# A minibinder against a GAF domain-containing protein

The starting design is a helical minibinder of 85 residues that lays its first and third helices against a GAF domain-containing protein from Cymbomonas tetramitiformis.

Target sequence: MTSSLESPFDPILIEVMSAETPSLSVDEVQSMYEYQVPIVAEGGACSRKKEMAAEPYCLADSLGLGKDYEALATHPQTARIWCLGKIMKLLAEEISAEWVGVYRSVDLGSGPVLLKEAYVGRPSRAEFPLTKEFAENSNNSTVGLTGKAILVENTYTYAGPYYMCDQDVQSEYCTPIIDESSGAVLGIIDAEAFRPEHFTTEFRARIDKVCAGIASSGLLRPVD

Starting binder: MTERERRREYFEAIMNEILRFLEERQEKDPDYADGRIDEREIRRYVRERARETGFDLGSERILRRFVRFGKNSFKQIVADERRRR

Predicted complex (target, then binder):
């Protein structure tokens, strides 16, 4: 019976979703919800000097949770974010990428954005507006609006409109997380590497399978 | 085999059984995936299978995660198959 069905279930998703969320200290919970971001230039471009904002980005505030991190340790959102973090870590290790992140498409009060909910790698901006204007210079926003993946084989020779956010990044694969039953783009994964042509057909298929798993997992849907 | 590997294999088997359970219903009702699928029915099925096979499902939270994951995966599979046709 099992030999007649090809399992759609990604082993990373099975492993993470079957694990109990560990007992998290206040500091660990705070580190999940607060992270460094670079200064964003006027017009939304990434900081070219890698200067950090004076204050960390607070995901807990964006999600409307407040900063009682002791209480948040058992909150369903904390378990959700923890799972996303483990998935990003395992994926980044498996594909040897220097940066991997997941963004949820959400409206925080002034229109839809891609909100970075977990990542591995260097600090980067927390939110990408989902507007046509911003997408002219953002692969993340373009993927979030169109639901179509973008591959950058070499950031230094790429012909499209592309801002160099981190000079060490030489290739990128940005791909949507789609609810196939509704067609909705729930979010994206963005993966970046310090070498050109890193995102081979095999690695892209691997990332796409994780996206499908996340879409099915419920991890990018509202928590009741 | 490690504890982690054994646990992964157990939950993969359960996920495949969830798919089989739902696919049997789809065979009888081609619109089944489009409707509201009652997660309670799936949870009862999974608990029964775990009891029969001696599986430790872990906490109620983990059971609910996997039932939802299986249901959503089923819907995605049906949607993908329709798109290819």
């Amino acid at each position: 019976m099992t030999s007649s069905l090809e399992s759609p279930f990604d082993p990373i998703l099975i492993e993470v979703m079957s694990a109990e969320t560990p007992s998290l200290s206040v500091d660990e919970v705070q580190s999940m919800y607060e992270y460094q971001v670079p200064i964003v230039a006027e017009g939304g471009a990434c900081s070219r000097k890698k200067e950090m904002a004076a204050e960390p980005y607070c995901l807990a505030d964006s999600l409307g949770l407040g900063k009682d991190y002791e209480a948040l340790a058992t909150h369903p959102q904390t378990a959700r974010i923890w799972c996303l973090g483990k998935i990003m870590k395992l994926l980044a290790e498996e594909i040897s990428a220097e940066w991997v992140g997941v963004y949820r498409s959400v409206d925080l009060g002034s229109g839809p954005v891609l909100l970075k909910e977990a990542y591995v790698g260097r600090p980067s901006r927390a939110e990408f507006p989902l507007t046509k204007e911003f997408a002219e210079n953002s692969n993340n926003s373009t993927v979030g609006l169109t639901g179509k993946a973008i591959l950058v084989e070499n950031t230094y020779t790429y012909a499209g409109p592309y801002y160099m956010c981190d000079q060490d990044v030489q290739s990128e694969y940005c791909t949507p997380i789609i609810d196939e039953s509704s067609g909705a783009v729930l979010g994206i994964i963005d993966a970046e590497a310090f070498r050109p042509e890193h995102f081979t057909t095999e690695f892209r298929a691997r990332i796409d399978k994780v996206c499908a798993g996340i879409a099915s997992s419920g991890l990018l849907r509202p928590v009741d | 085999m490690t504890e982690r590997e054994r646990r992964r294999e157990y939950f993969e088997a359960i996920m495949n059984e969830i798919l089989r359970f739902l696919e049997e219903r789809q065979e009888k009702d081609p619109d089944y995936a489009d409707g509201r699928i009652d997660e309670r029915e799936i949870r009862r099925y999974v608990r029964e299978r775990a009891r029969e096979t001696g599986f430790d499902l872990g906490s109620e939270r983990i059971l609910r995660r996997f039932v939802r994951f299986g249901k959503n995966s089923f819907k995605q599979i049906v949607a993908d198959e329709r798109r290819r046709r």

On binder helix 1, Arg4 and Arg8 form salt bridges with target Glu15, while Phe11 and Met15 rest against target Ser18 and Phe9, respectively. Helix 3 runs from target Glu20 to Glu180, and its Phe66 and Phe69 cover a hydrophobic patch made of target Phe9, Leu13, Ile14 and Met17.

All structures and effects on binding here are computed predictions, not measurements. Each trial mutates the best design so far, called the parent.

Trial 1. Relative to the parent, S59H is predicted to bind worse. Ser59, in a binder loop, hydrogen-bonds to target Glu20 through both backbone and side chain, whereas histidine holds no lasting contact. The ring may be too bulky for that close approach.

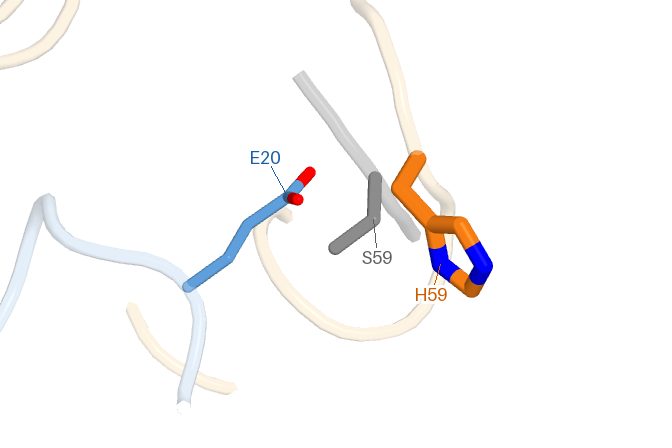
S59H beside target Glu20, with the old side chain gray, the new one orange and target residues blue. In every panel, a dashed line is a polar contact in that particular model; the text counts only contacts that most of the models share.

Trial 2. I62Y, in helix 3, moves predicted binding downward. Isoleucine lies against target Ser18 and Glu20; tyrosine leaves Ser18 and hydrogen-bonds to Glu20 and the Ala19 backbone. Target Ile14 also trades binder Phe66 for Phe11, suggesting that the large ring disturbs nearby packing.

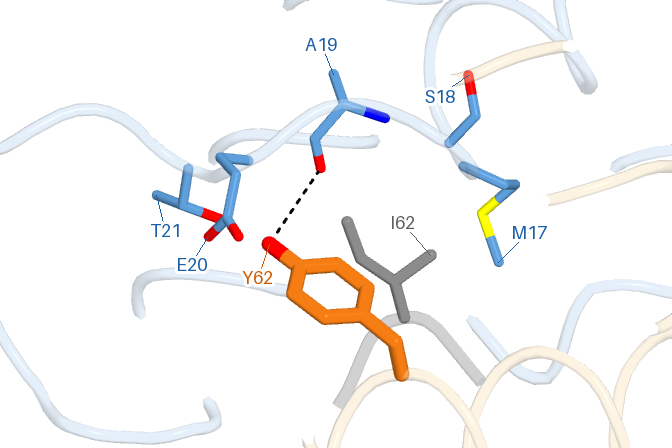
I62Y with target residues Met17 through Thr21.

Trial 3. Once M15E is made in helix 1, the modelled interaction is severely undermined. Methionine rests against target Phe9, and with glutamate the binder cannot be placed reliably. The likely cause is the cost of burying a negative charge against an aromatic ring.

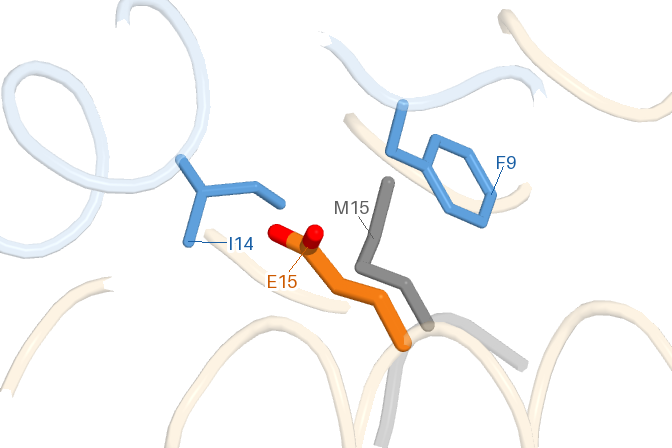
M15E laid onto the parent's pose, with target Phe9 and Ile14.

Trial 4. E12V, in helix 1, is predicted to enhance affinity. Glutamate only grazes target Ser7 and Ile14, while valine settles against Ile14, plausibly extending the hydrophobic interface. Elsewhere, binder Arg61 reaches target Ala79 and binder Leu19 leaves target Pro8. E12V is carried forward.

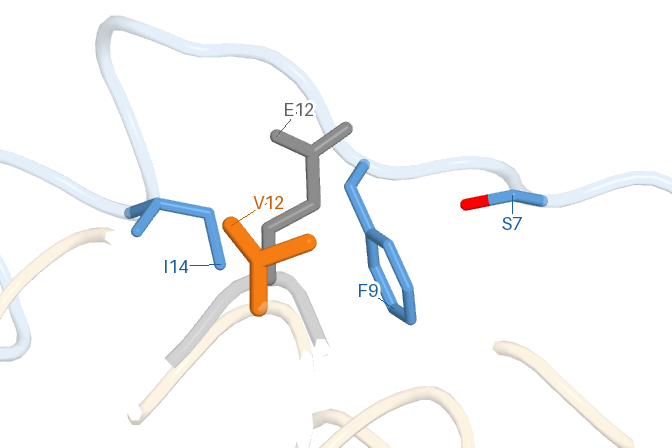
E12V with target Ser7, Phe9 and Ile14.

Trial 5. Compared with the new parent, R65L in helix 3 is expected to bind worse. Arginine lies along target Met17 and hydrogen-bonds to Thr21 and the backbones of Met17 and Ala19. Leucine only brushes target Met17 and Ser217, and its inability to make those bonds may explain the loss in this parent.

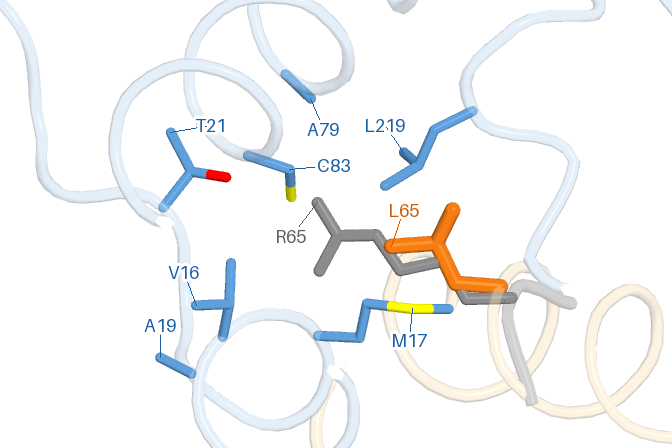
R65L with target Met17, Ala19, Thr21 and nearby residues.

Trial 6. N16E, in helix 1, leaves predicted binding about level. Both asparagine and glutamate merely skim target Ser7 and Phe9, so the charge presumably stays exposed to water. The parent is retained.

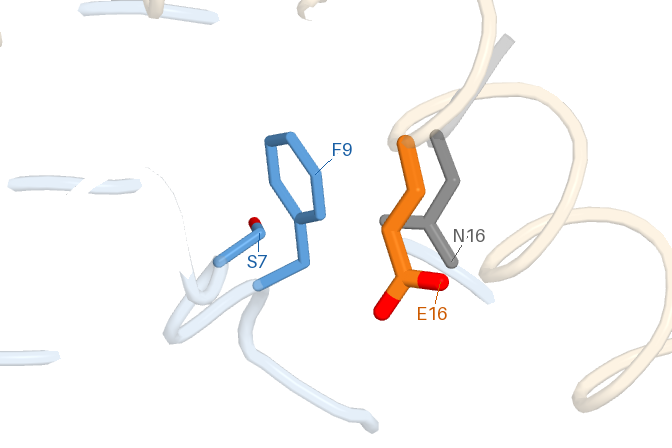
N16E with target Ser7 and Phe9.

Trial 7. With R61A in helix 3, the modelled interaction is roughly preserved. Alanine gives up a hydrogen bond to the backbone of target Thr74 and a contact with Ala79, while binder Gln76 gains a bond to the backbone of target Ser181. Arg61 seems to add little here, but the mutation is not kept.

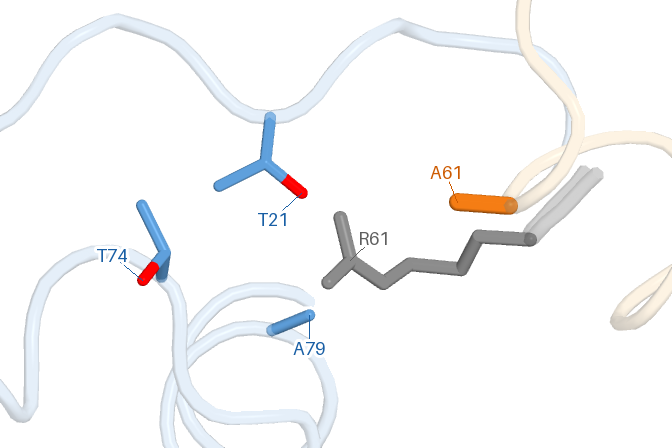
R61A with target Thr21, Thr74 and Ala79.

Trial 8. F74W, in helix 3, is predicted to reduce affinity. Neither ring makes sustained contact with the target. Binder Ile62 gains a contact with target Ala19 and binder Arg61 loses one with target Ala79, but these changes do not clearly explain the result.

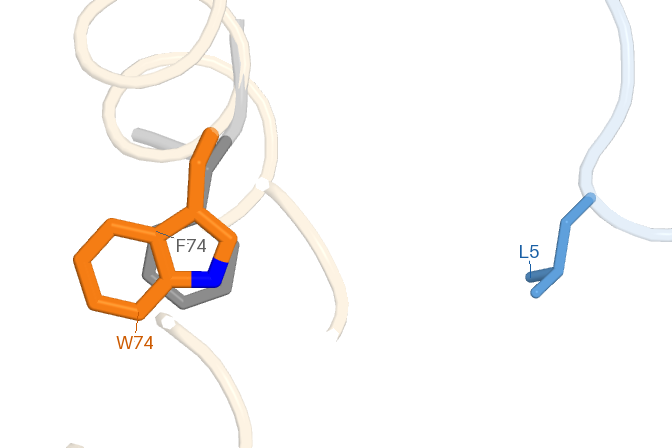
F74W with target Leu5.

Trial 9. Relative to the parent, the combination of R8Y, R65V and I77L is predicted to bind worse. In helix 1, Tyr8 exchanges the salt bridge with target Glu15 for contact with Pro11 and a bond to the Phe9 backbone. In helix 3, Val65 still touches target Met17 but lacks arginine's hydrogen bonds, and position 77 stays off the interface. The pose shifts, separating binder Val12 from target Ile14 and breaking the bonds from binder Ser59 to target Glu20. No single mutation can be blamed.

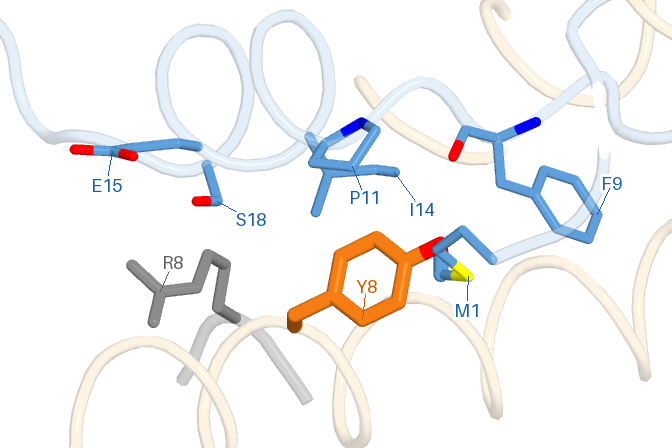
R8Y with target Phe9, Pro11, Ile14 and Glu15.

Trial 10. Together, I62Q, R65L and F66W in helix 3 move predicted binding upward. Gln62 replaces isoleucine's packing with hydrogen bonds to the target backbone at Met17, Ala19 and Thr21. Leu65 loses arginine's bonds but stays against target Met17. Trp66 gives up phenylalanine's packing against target Ile14 and Met17, keeps Ser18 and bonds to the Met17 backbone. Binder Phe11 spreads onto target Ile14 and Met17, while binder Ser59 releases target Glu20.

R65L alone is unfavorable, so Gln62 and Trp66 may be taking over arginine's hydrogen bonding, though their contributions cannot be separated. All three mutations are carried forward.

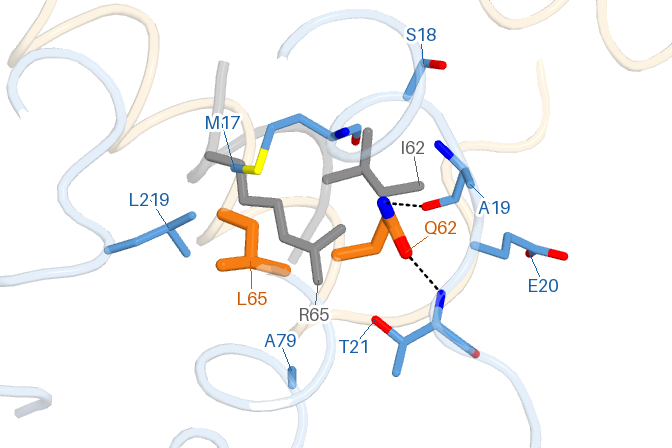
R65L and I62Q with target Met17 through Thr21, Ala79 and Leu219.

Trial 11. Once R61A is made in this parent, the modelled interaction is undermined. Arg61 now bonds to the backbones of target Ala73, Thr74 and His75 and nestles among Thr21, Pro76 and Ala79. Alanine loses all of this, and binder Gln62 loses its bond to target Met17. The arginine's fuller engagement probably explains the difference from trial 7.

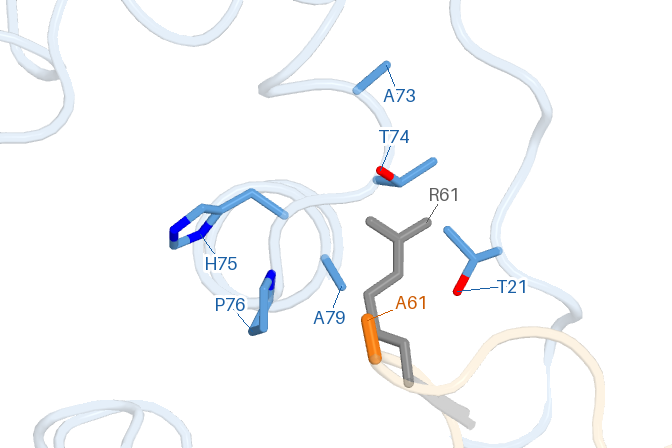
R61A with target Thr21, Ala73 through Pro76, and Ala79.

Trial 12. R8Y alone is predicted to reduce affinity sharply. Tyrosine keeps arginine's contacts with target Ile14 and Glu15 but cannot form the Glu15 salt bridge, which points to the importance of the charge. A distant bond from binder Asn72 to target Arg221 also disappears.

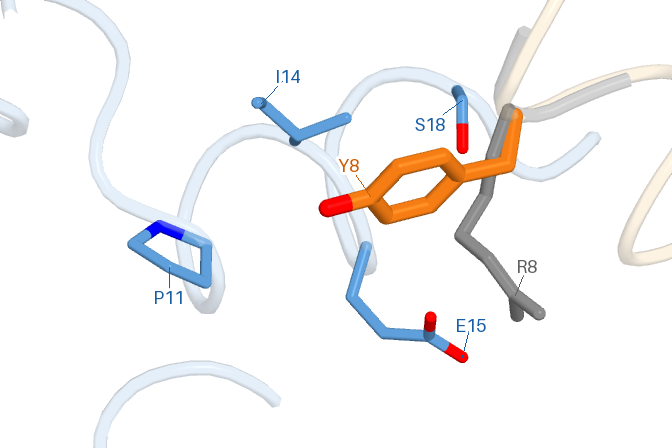
R8Y with target Pro11, Ile14, Glu15 and Ser18.

Trial 13. F11L, in helix 1, is expected to bind about as well as the parent. Leucine covers target Ile14, Met17 and Ser18 as phenylalanine does, although binder Gln62 loses its bond to target Thr21. Hydrophobic bulk appears to suffice without an aromatic ring. The parent keeps Phe11.

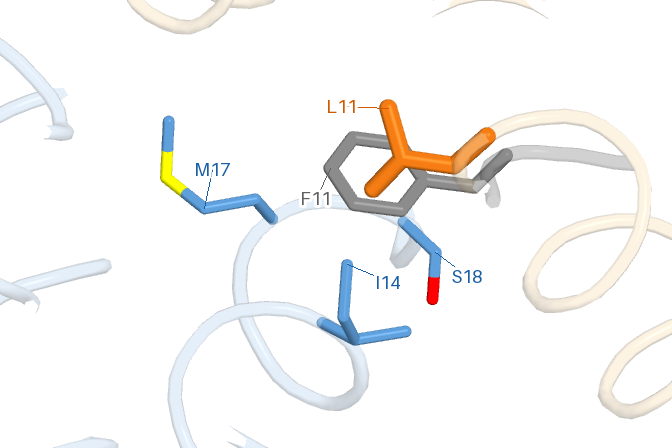
F11L with target Ile14, Met17 and Ser18.

Trial 14. R7A, F11G and F69E together send predicted binding steeply downward. In the parent, Arg7 bonds to the backbone of target Ser18, Phe11 covers target Ile14 and Met17, and Phe69 sits among target Phe9, Leu13, Met17, Ser216 and Ser217. The variant has no dependable bound arrangement. Stripping side chains from helix 1 while helix 3 brings a charge to the hydrophobic patch is a plausible cause, but the effects are not isolated.

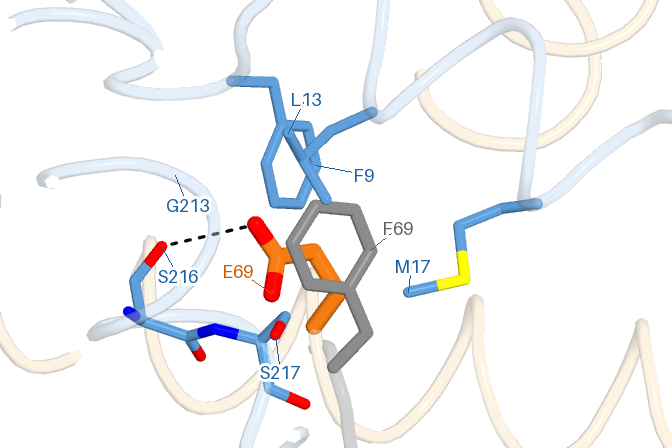
F69E with target Phe9, Leu13, Met17, Ser216 and Ser217.

Trial 15. Once R68D is made in helix 3, the modelled interaction is strengthened. Arginine bonds to the backbone of target Pro222, whereas aspartate hardly reaches target Ser216 and Ser217. Binder Trp66 and Phe69 also lose some packing, so the contacts do not explain the gain. A negative charge may be better suited to the vicinity of target Arg221. R68D is carried forward.

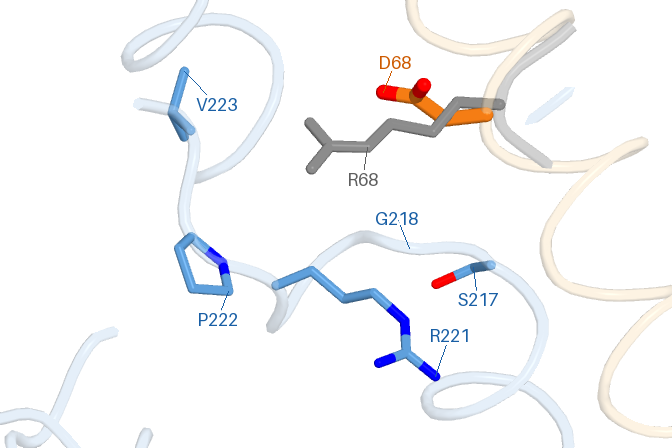
R68D with target Ser217, Gly218, Arg221, Pro222 and Val223.

Trial 16. The combination of R4Y, V12A and I77N is predicted to reduce affinity greatly. In helix 1, Tyr4 hydrogen-bonds to target Glu15 but loses arginine's salt bridge and its contacts with target Ser18 and Ala19. Ala12 scarcely reaches target Ile14, and position 77 in helix 3 remains unengaged. Binder Arg61 and Gln62 also lose bonds to the target backbone. Lost charge pairing and thinner packing may both contribute.

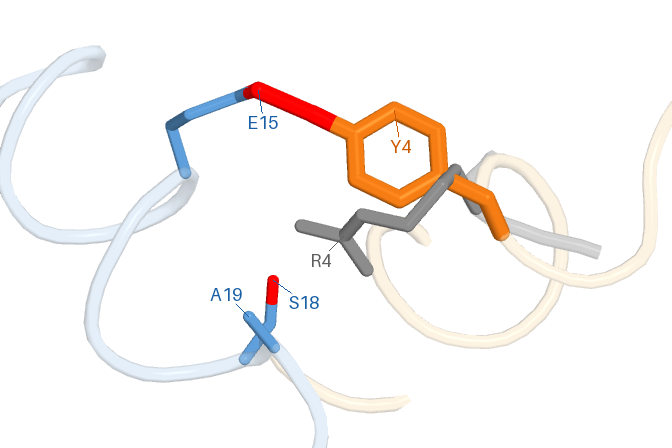
R4Y with target Glu15, Ser18 and Ala19.

The best design overall comes from trial 15 and carries E12V, I62Q, R65L, F66W and R68D. It is predicted to bind far better than the start, with a confidently modelled interface.

Final binder: MTERERRREYFVAIMNEILRFLEERQEKDPDYADGRIDEREIRRYVRERARETGFDLGSERQLRLWVDFGKNSFKQIVADERRRR

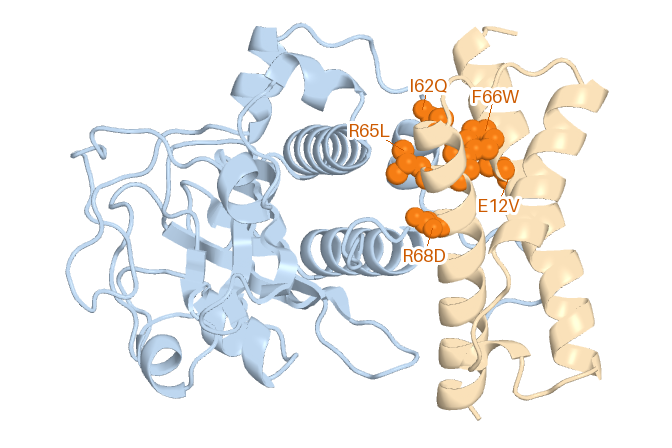
The final complex, with the target pale blue, the binder pale orange and side chains that differ from the start as orange spheres.

Against this target, the predictions favor a hydrophobic center over target Phe9, Leu13, Ile14 and Met17. The binder supplies it through Val12, Met15, Phe69 and either phenylalanine or leucine at position 11. Around that center, they favor arginine at binder position 8, and probably 4, to pair with target Glu15, and at position 61 to bond to the target backbone from Ala73 to His75. The target backbone from Met17 to Thr21 appears to want hydrogen-bond partners, best provided by binder Gln62 and Trp66 with Leu65 alongside. Aspartate is preferred to arginine at binder position 68.

In the binder, the predictions argue against glutamate at position 15, tyrosine at 8 or 62, tryptophan at 74, histidine at 59 while serine there holds target Glu20, and removing Arg65 without replacing its hydrogen bonds.